User: The target is a DUF4336 domain-containing protein from Alphaproteobacteria.

Target sequence: MRKSRLRLDHDLAGAAPEPWAGEIEQRVVPGAGGFREVAFFHQPSRSLLLTDLVQNLEPGKLPPLVRPLARLAGVTAPEGGTPAYLRALLRLRRRDAAEAARQMLAWQPERVIFAHGAWFELDGTAALRRALSWLLR

Starting minibinder: MSEEERELEERMEDFDEMIEEADAAEDAAEAFGIEGFDPAEFVFGLNLDEVERSFDELEERLLRNPDLAERARAFRRRLDRARREQEAQ

In silico complex, binder last:
Amino acid sequence: MRKSRLRLDHDLAGAAPEPWAGEIEQRVVPGAGGFREVAFFHQPSRSLLLTDLVQNLEPGKLPPLVRPLARLAGVTAPEGGTPAYLRALLRLRRRDAAEAARQMLAWQPERVIFAHGAWFELDGTAALRRALSWLLR
Amino acid sequence: MSEEERELEERMEDFDEMIEEADAAEDAAEAFGIEGFDPAEFVFGLNLDEVERSFDELEERLLRNPDLAERARAFRRRLDRARREQEAQ
């Protein structure tokens, strides 16, 4: 069964020109080794769209032996975070990466959507701040 | 403190955090009995060359700073160990 929530977000963000399609902000989050993630912010819905920068894997949905490794990688719910190997790349460009993170917080997102795990569907700014606290220290 | 010195200290702190993360992964793998686990690969992924390249660019400056030199030597030792572990595979 397909998730209707994902379908709706896809239709709103990637569909033909709609009133909300014209109000998208973007910011590149840079890292070493050519890493670039483009964050998109949809102003009307106040949704921040990420891909790999933030992950939030629910431990109950992971095999028991994988759970400790996922926690060490820093990507387990409810806090979420950036996987360890990406943290290394972002630290090597820390000033620029942190500035991009501060911009994303400044957009004041209500929800944060990303490729891996449970999205931050409520209180997105506070959740994002927690997930990126390692970068913002 | 000068702007250059502040920047250098911030970079050393970033390297320190990488060591802490690698050591924590190593300790956990040992505690859970996970064999074949490479803590450096877990923390750095396929990025060890990028990390080493970045450190190489700063190493001489870090070593000249008495407050940072021992931390820089510790990071070099950790990189060398990670490299040796990869070569042994």
């Amino acid at each position: 069964m397909r998730k209707s929530r994902l379908r709706l977000d896809h239709d709103l963000a990637g569909a033909a020109p709609e009133p909300w399609a014209g109000e998208i902000e973007q910011r590149v989050v840079p890292g070493a080794g050519g890493f670039r993630e483009v964050a998109f912010f949809h102003q009307p819905s106040r949704s921040l769209l990420l891909t790999d920068l933030v992950q939030n894997l629910e431990p109950g949905k992971l095999p028991p032996l994988v759970r400790p490794l996922a926690r060490l990688a820093g990507v387990t719910a409810p806090e979420g975070g950036t996987p360890a190997y990406l943290r290394a790349l972002l630290r090597l460009r820390r000033r620029d990466a942190a500035e991009a993170a501060r911009q994303m917080l400044a957009w004041q997102p209500e929800r944060v959507i990303f490729a891996h795990g449970a999205w931050f569907e409520l209180d997105g700014t506070a959740a994002l701040r927690r997930a990126l606290s390692w970068l913002l220290r | 403190m000068s702007e250059e010195e502040r920047e250098l200290e911030e970079r050393m702190e970033d390297f320190d955090e990488m060591i802490e993360e690698a050591d924590a992964a190593e300790d956990a793998a040992e505690a859970f009995g996970i064999e074949g686990f490479d803590p450096a690969e877990f923390v750095f992924g396929l990025n060890l060359d990028e990390v080493e390249r970045s450190f190489d660019e700063l190493e001489e400056r870090l070593l000249r700073n008495p407050d940072l030199a021992e931390r820089a030597r510790a990071f070099r030792r950790r990189l060398d160990r990670a490299r040796r572990e990869q070569e042994a595979q």

Model: All structures and outcomes here are computed rather than measured, with each effect drawn from comparing predicted interfaces.

User: How does the binder variant L46→D/S54→R bind compared with the starting design, our incumbent?

Model: It is predicted to bind more weakly. Binder position 46, in a loop, makes no lasting contact either way. In helix 3, R54 rests against target L92 as serine does. A long, charged side chain may suit that leucine poorly, but the pair cannot isolate this.

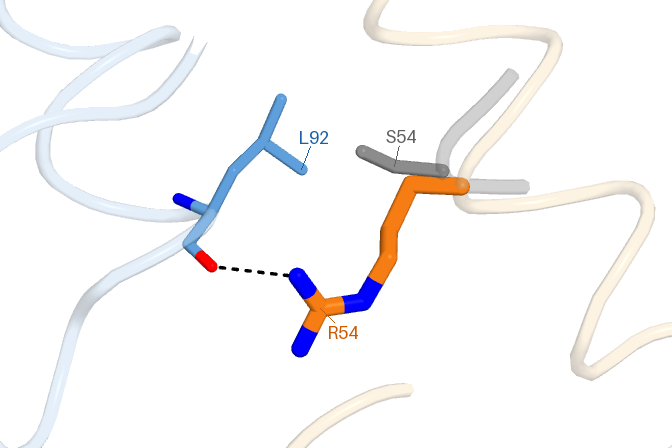
S54→R beside target L92, with the old side chain gray, the new one orange and target residues blue. Dashes in these pictures mark polar contacts in a single prediction; the discussion ignores those that don't recur across predictions.

User: How does R11→Q/L48→F/S54→R compare in affinity?

Model: It falls short in the prediction. Binder position 11 loses a faint contact with target R94, position 48 stays off the target, and R54 again meets target L92. Binder F42 and E50 also leave target L69 and G33, respectively. S54→R is common to both variants, which makes it a suspect.

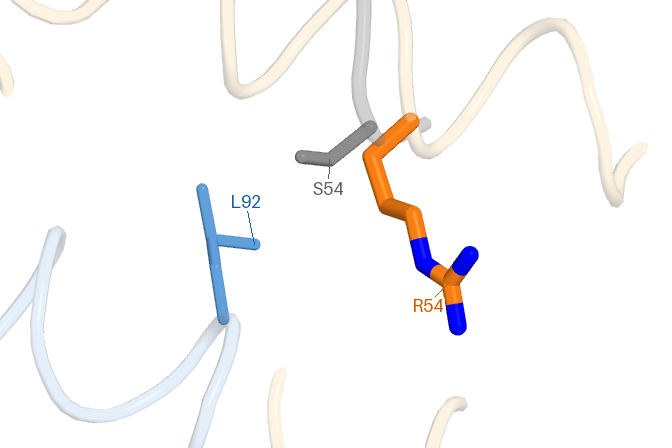
S54→R next to target L92.

User: What does E13→D/L46→D do to binding?

Model: Improvement, as modelled, so this becomes the incumbent. Shortening binder E13 in helix 1 removes its salt bridge to target R137, and D46 makes no lasting contact. The contacts don't explain the gain, but that bridge appears dispensable.

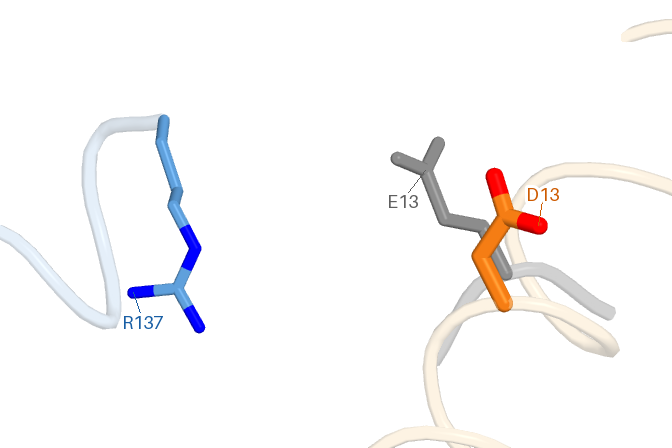
E13→D near target R137.

User: Does E7→L/A24→L sacrifice binding strength?

Model: Yes, predicted strength drops. In binder helix 1, L24 sits against target L72, which alanine only grazes, but L7 cannot keep glutamate's salt bridge to target R95. The lost charge pair may outweigh the added packing, or the bulk at 24 may itself be unwelcome.

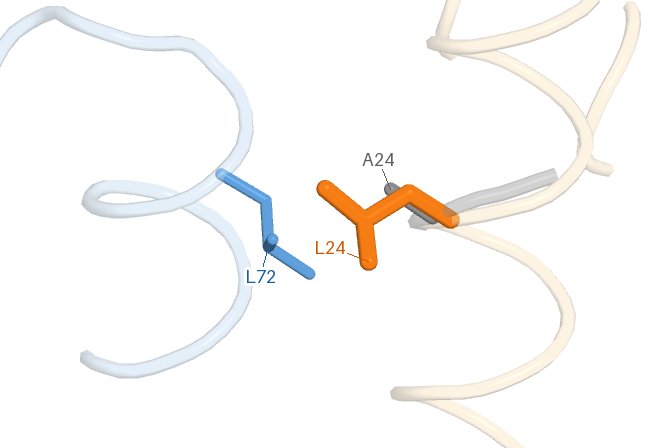
A24→L beside target L72.

User: Is V43→A a gain-of-affinity mutation?

Model: No, computed affinity is about unchanged, and the incumbent stays. Either side chain at this helix 2 position only brushes target A84, Y85 and A88, so valine's extra carbons seem to add little. Binder F42 loses target L69 without evident cost.

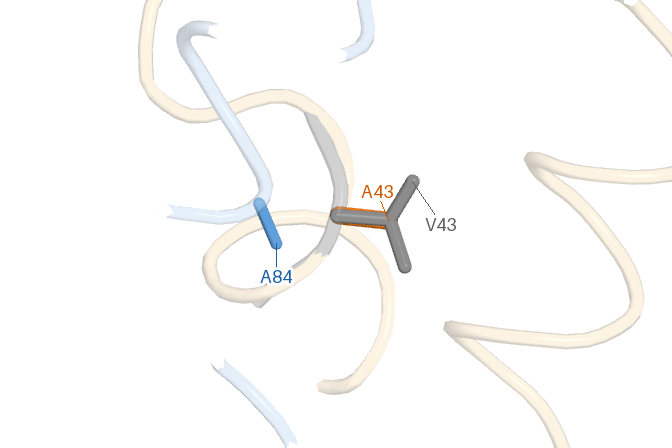
V43→A near target A84.

User: How does S54→R alone bind relative to the incumbent?

Model: Far more weakly, by prediction. Both residues contact target L92, so no lost contact explains it. I infer that arginine's size or charge is unwelcome against this leucine on an arginine-rich target helix, which fits both earlier variants carrying it.

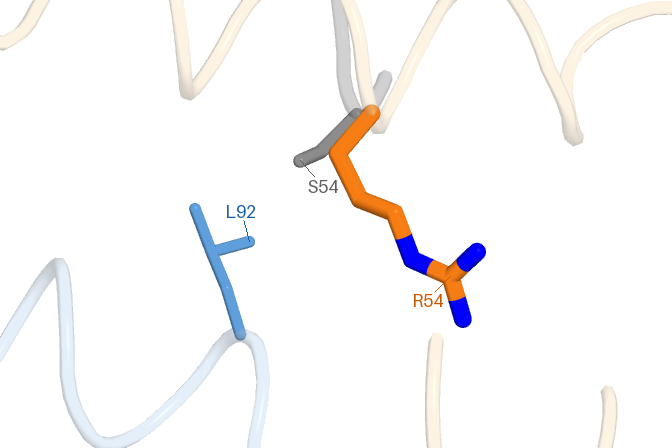
S54→R at target L92.

User: Where does E17→W/A24→F/V51→I stand in affinity?

Model: Its predicted affinity falls far short. In binder helix 1, W17 lies against target R87, A88 and R91 but gives up glutamate's salt bridges to R91 and R94. Binder F24 settles onto target L72, and I51 skims target A88 and L92. Binder M18 and E21 lose their hold on target R91, although D14 gains a bridge to it and E7 packs against target R95. Disrupted charge pairing is a plausible cause, but no mutation is isolated.

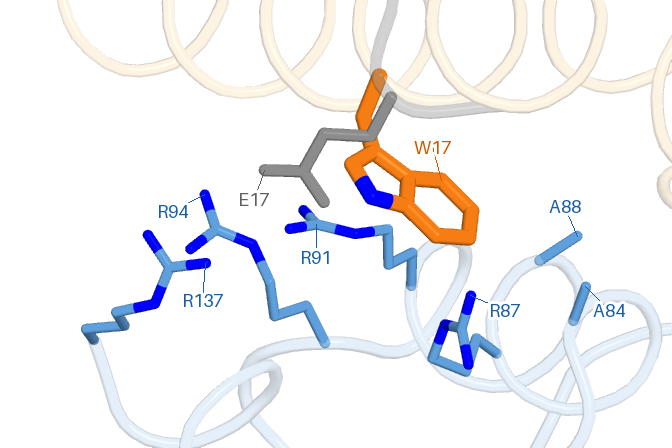
E17→W among target A84, R87, A88, R91, R94 and R137.

User: Sum up the binding effect of R11→W/D14→N.

Model: Essentially none is predicted, so the incumbent stays. Binder N14 replaces the salt bridge to target R94 with hydrogen bonds to R94 and the R91 backbone. Binder W11 reaches target L92 while F15 loses it, and binder E10 gains a bridge to target R95. These exchanges may balance out.

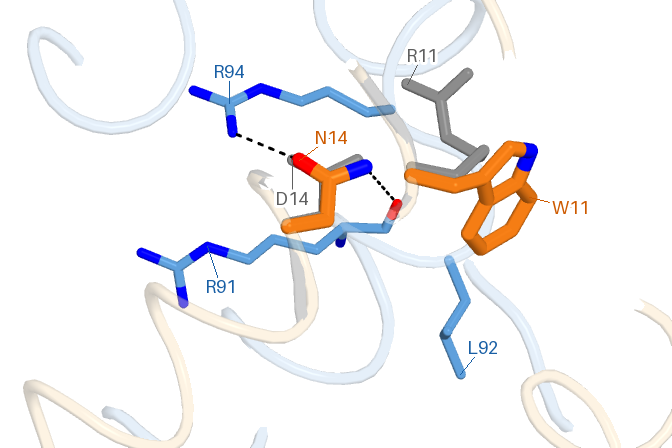
D14→N and R11→W with target R91, L92 and R94.

User: Does E17→M cost binding strength?

Model: Yes, a great deal in the model. Methionine still lies along target R91 but cannot form salt bridges with R91 and R94, and binder M18 slips off R91. This lone mutation suggests that position 17 needs its negative charge, consistent with the tryptophan variant.

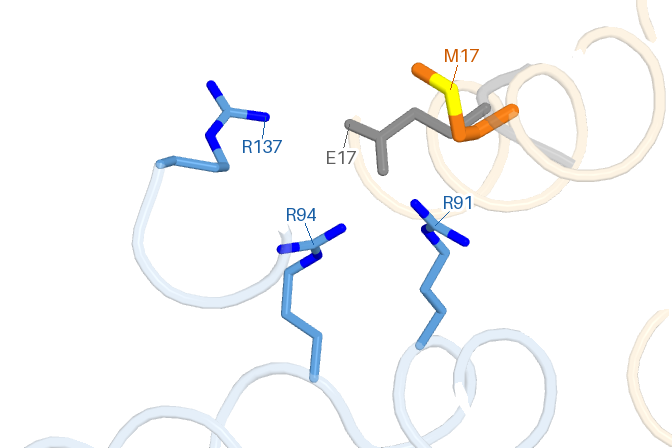
E17→M facing target R91, R94 and R137.

User: Does D14→Y raise affinity?

Model: No, predicted affinity falls sharply, and the binder has no reliable placement. Binder D14 nestles against target R91 and R94 and bridges to R94. Since asparagine is tolerated alongside W11, tyrosine's bulk may matter more than the missing charge.

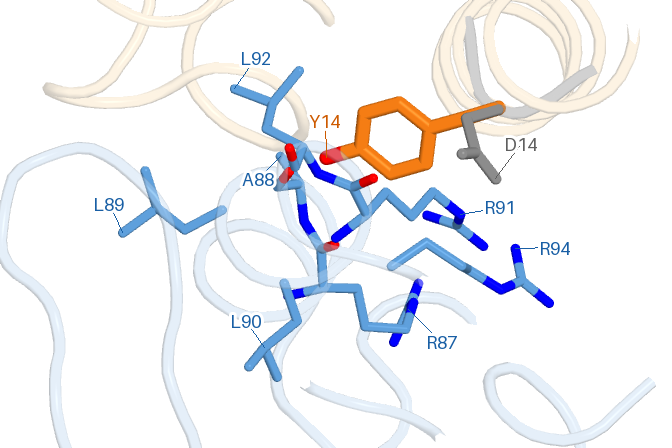
D14→Y laid onto the earlier design's pose, beside target R87 through L92 and R94.

User: Describe how I34→V/F42→L/N47→L binds against the incumbent.

Model: It is expected to bind far more weakly. In a binder loop, the shorter V34 only grazes target L69. Binder L42 also loses L69, while keeping target L72 and A73 and adding A84 and a backbone hydrogen bond to Y85. Binder L47 meets target L89 as asparagine does. Thinner hydrophobic cover over L69 may contribute, though the mutations cannot be separated.

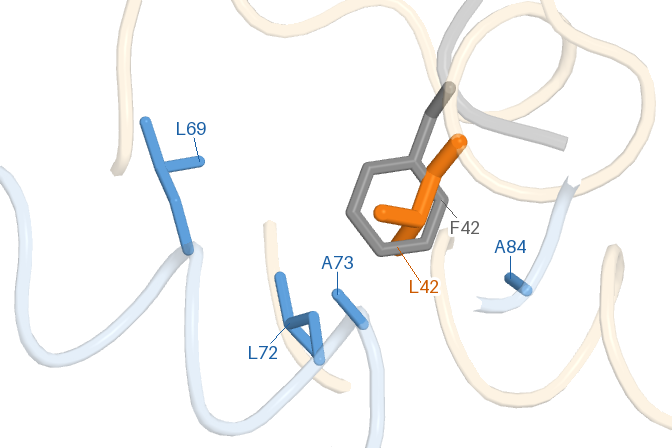
F42→L with target L69, L72, A73 and A84.

User: How does E50→G compare in affinity?

Model: It falls far below the incumbent in the prediction, with no dependable binding position. Binder E50, in helix 3, rests on target A32 and G33. Glycine has no side chain to fill that space and may also loosen the helix.

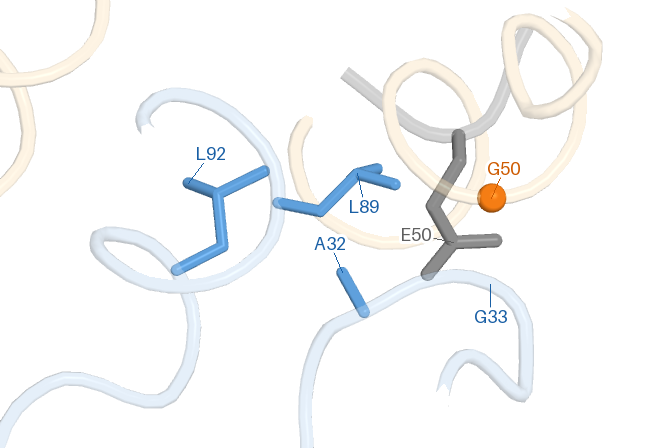
E50→G near target A32, G33, L89 and L92.

User: Briefly, what is the consequence of E21→A/I34→Y?

Model: A steep predicted decline, and the model cannot place the binder with confidence. Alanine cannot make binder E21's salt bridges to target R87 and R91, while tyrosine may crowd the spot where binder I34 meets target L69. Either could be responsible.

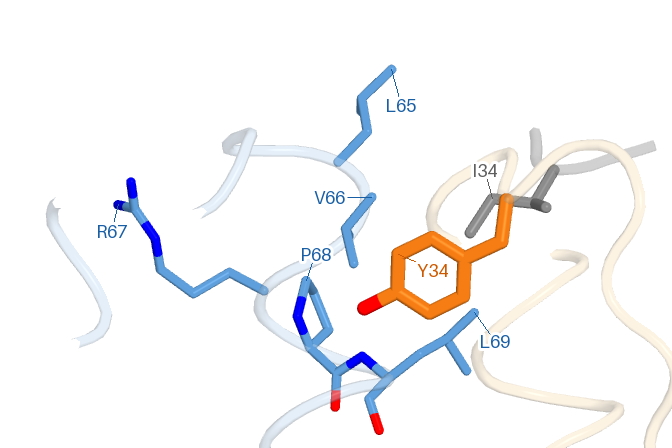
I34→Y laid onto the earlier design's pose, beside target L65 through L69.

User: Does A24→P give up binding strength?

Model: Yes, modelled strength declines. Proline grazes target L72 just as alanine does, but it lacks the backbone hydrogen that a helix uses for bonding. It may distort binder helix 1, and binder F42 also loses target L69.

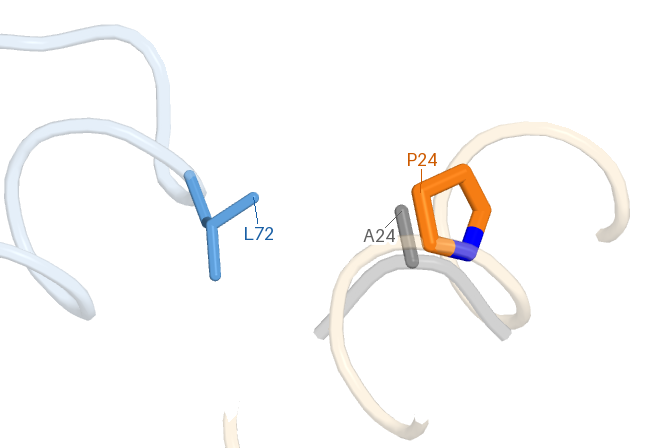
A24→P next to target L72.

User: Is F15→V a gain in affinity?

Model: No, it greatly reduces predicted affinity. Binder F15 extends from helix 1 onto target L92, which valine scarcely reaches. Binder V51 picks up that leucine, apparently without making up for the ring. Valine is also a poorer helix former.

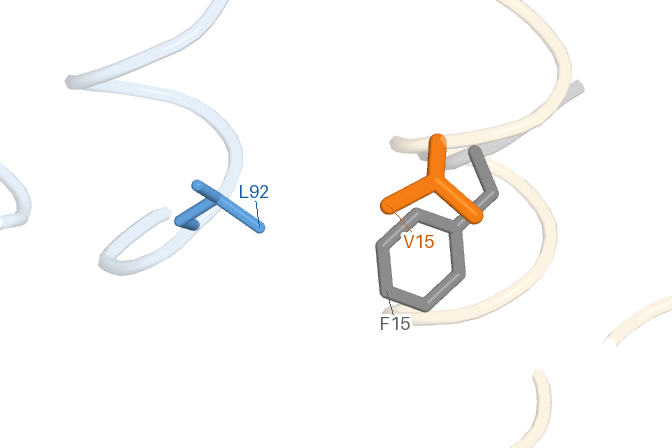
F15→V facing target L92.

User: How does E50→I bind relative to the incumbent?

Model: More tightly, by prediction, and it becomes the incumbent. Binder I50 keeps target A32 and G33 and adds L89, so a branched hydrophobic side chain seems to fill this nonpolar spot better than glutamate or glycine. Binder E10 gains a bridge to target R95, while F42 loses target L69, again a tolerable loss.

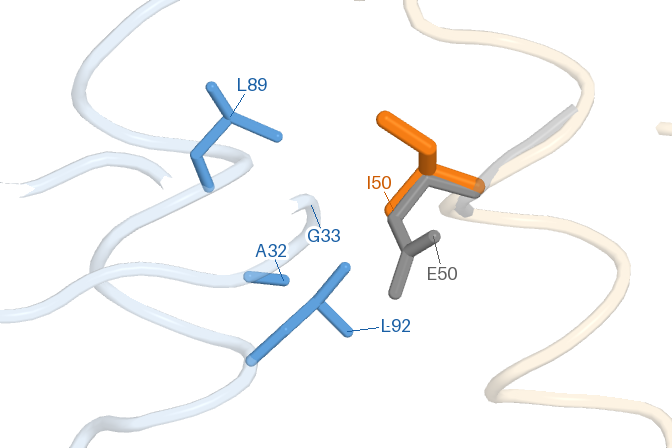
E50→I with target A32, G33, L89 and L92.

User: And how does A24→E/A25→V compare in affinity?

Model: It falls short, as computed. Binder V25 makes fuller contact with target L72, but E24 loses alanine's light touch there, and binder E17 loses its bridge to target R137. Every variant replacing A24 so far does worse, hinting that alanine suits it, though only proline appears alone.

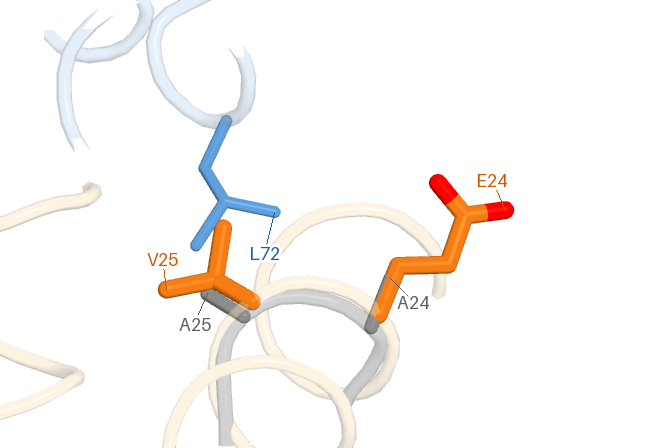
A25→V and A24→E around target L72.

User: What follows from E17→D/E21→D?

Model: Decline, in the model. Binder D21 still bridges to target R87 and R91, and D17 keeps R91 and R137 but loses R94. Binder F42 regains target L69 and V43 forms a backbone hydrogen bond with target Y85, yet these don't compensate. Reach seems to matter as well as charge.

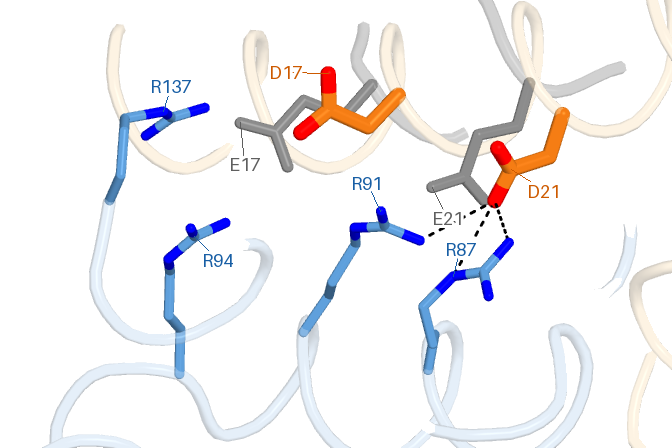
E17→D and E21→D facing target R87, R91, R94 and R137.

User: Does E7→D/A31→E/V43→A sacrifice binding strength?

Model: No, predicted strength improves, and this becomes the incumbent. Binder D7 forms a salt bridge with target R95, which the previous incumbent's E7 only grazes. Binder position 31 stays off the target, and A43 brushes target A84, Y85 and A88 as valine does. V43→A is about neutral alone, so the bridge is a plausible but unisolated cause.

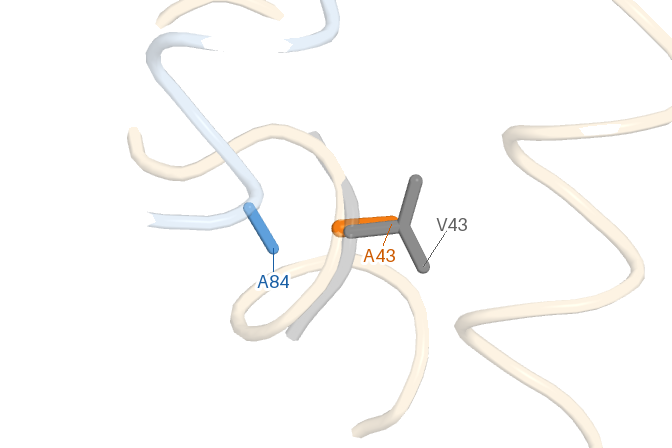
V43→A beside target A84.

User: Which design is best overall?

Model: This last one, carrying E7→D/E13→D/A31→E/V43→A/L46→D/E50→I. It has a confidently modelled interface and is predicted to bind far better than the start.

Final sequence: MSEEERDLEERMDDFDEMIEEADAAEDAAEEFGIEGFDPAEFAFGDNLDIVERSFDELEERLLRNPDLAERARAFRRRLDRARREQEAQ

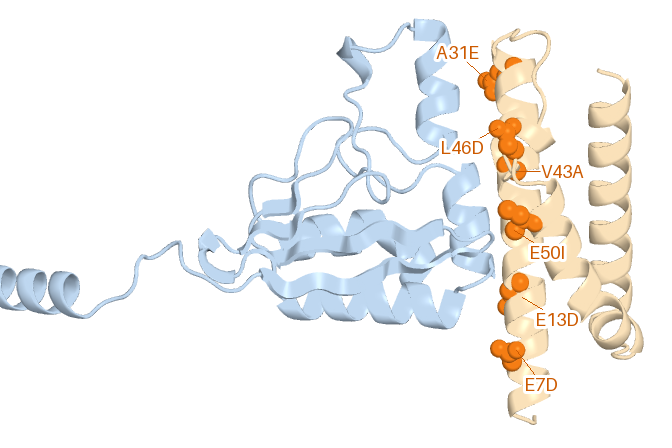
The final complex, with the target pale blue, the binder pale orange and side chains that differ from the start as orange spheres.

User: What does this target want from a binder?

Model: The predictions favor acidic side chains along binder helix 1, facing target R87, R91, R94, R95 and R137. Glutamate at 17 has the clearest support, with glutamate at 21, aspartate at 7 and a small polar residue such as aspartate at 14.

They also favor hydrophobic cover for the target's nonpolar surface. Binder F15 meets target L92, and I50 fills the space by target A32, G33 and L89. Less directly tested are binder M18 on target A88, R91 and L92, F32 on P68, I34 and F37 on L69, F42 on L72, A73 and A84, and N47 on L89. Small residues suit binder positions 24 and 54, while 43 accepts alanine or valine.

The predictions disfavor a hydrophobic residue at binder position 17, shortening 17 and 21 together, tyrosine at 14, valine at 15, proline at 24, glycine at 50 and arginine at 54.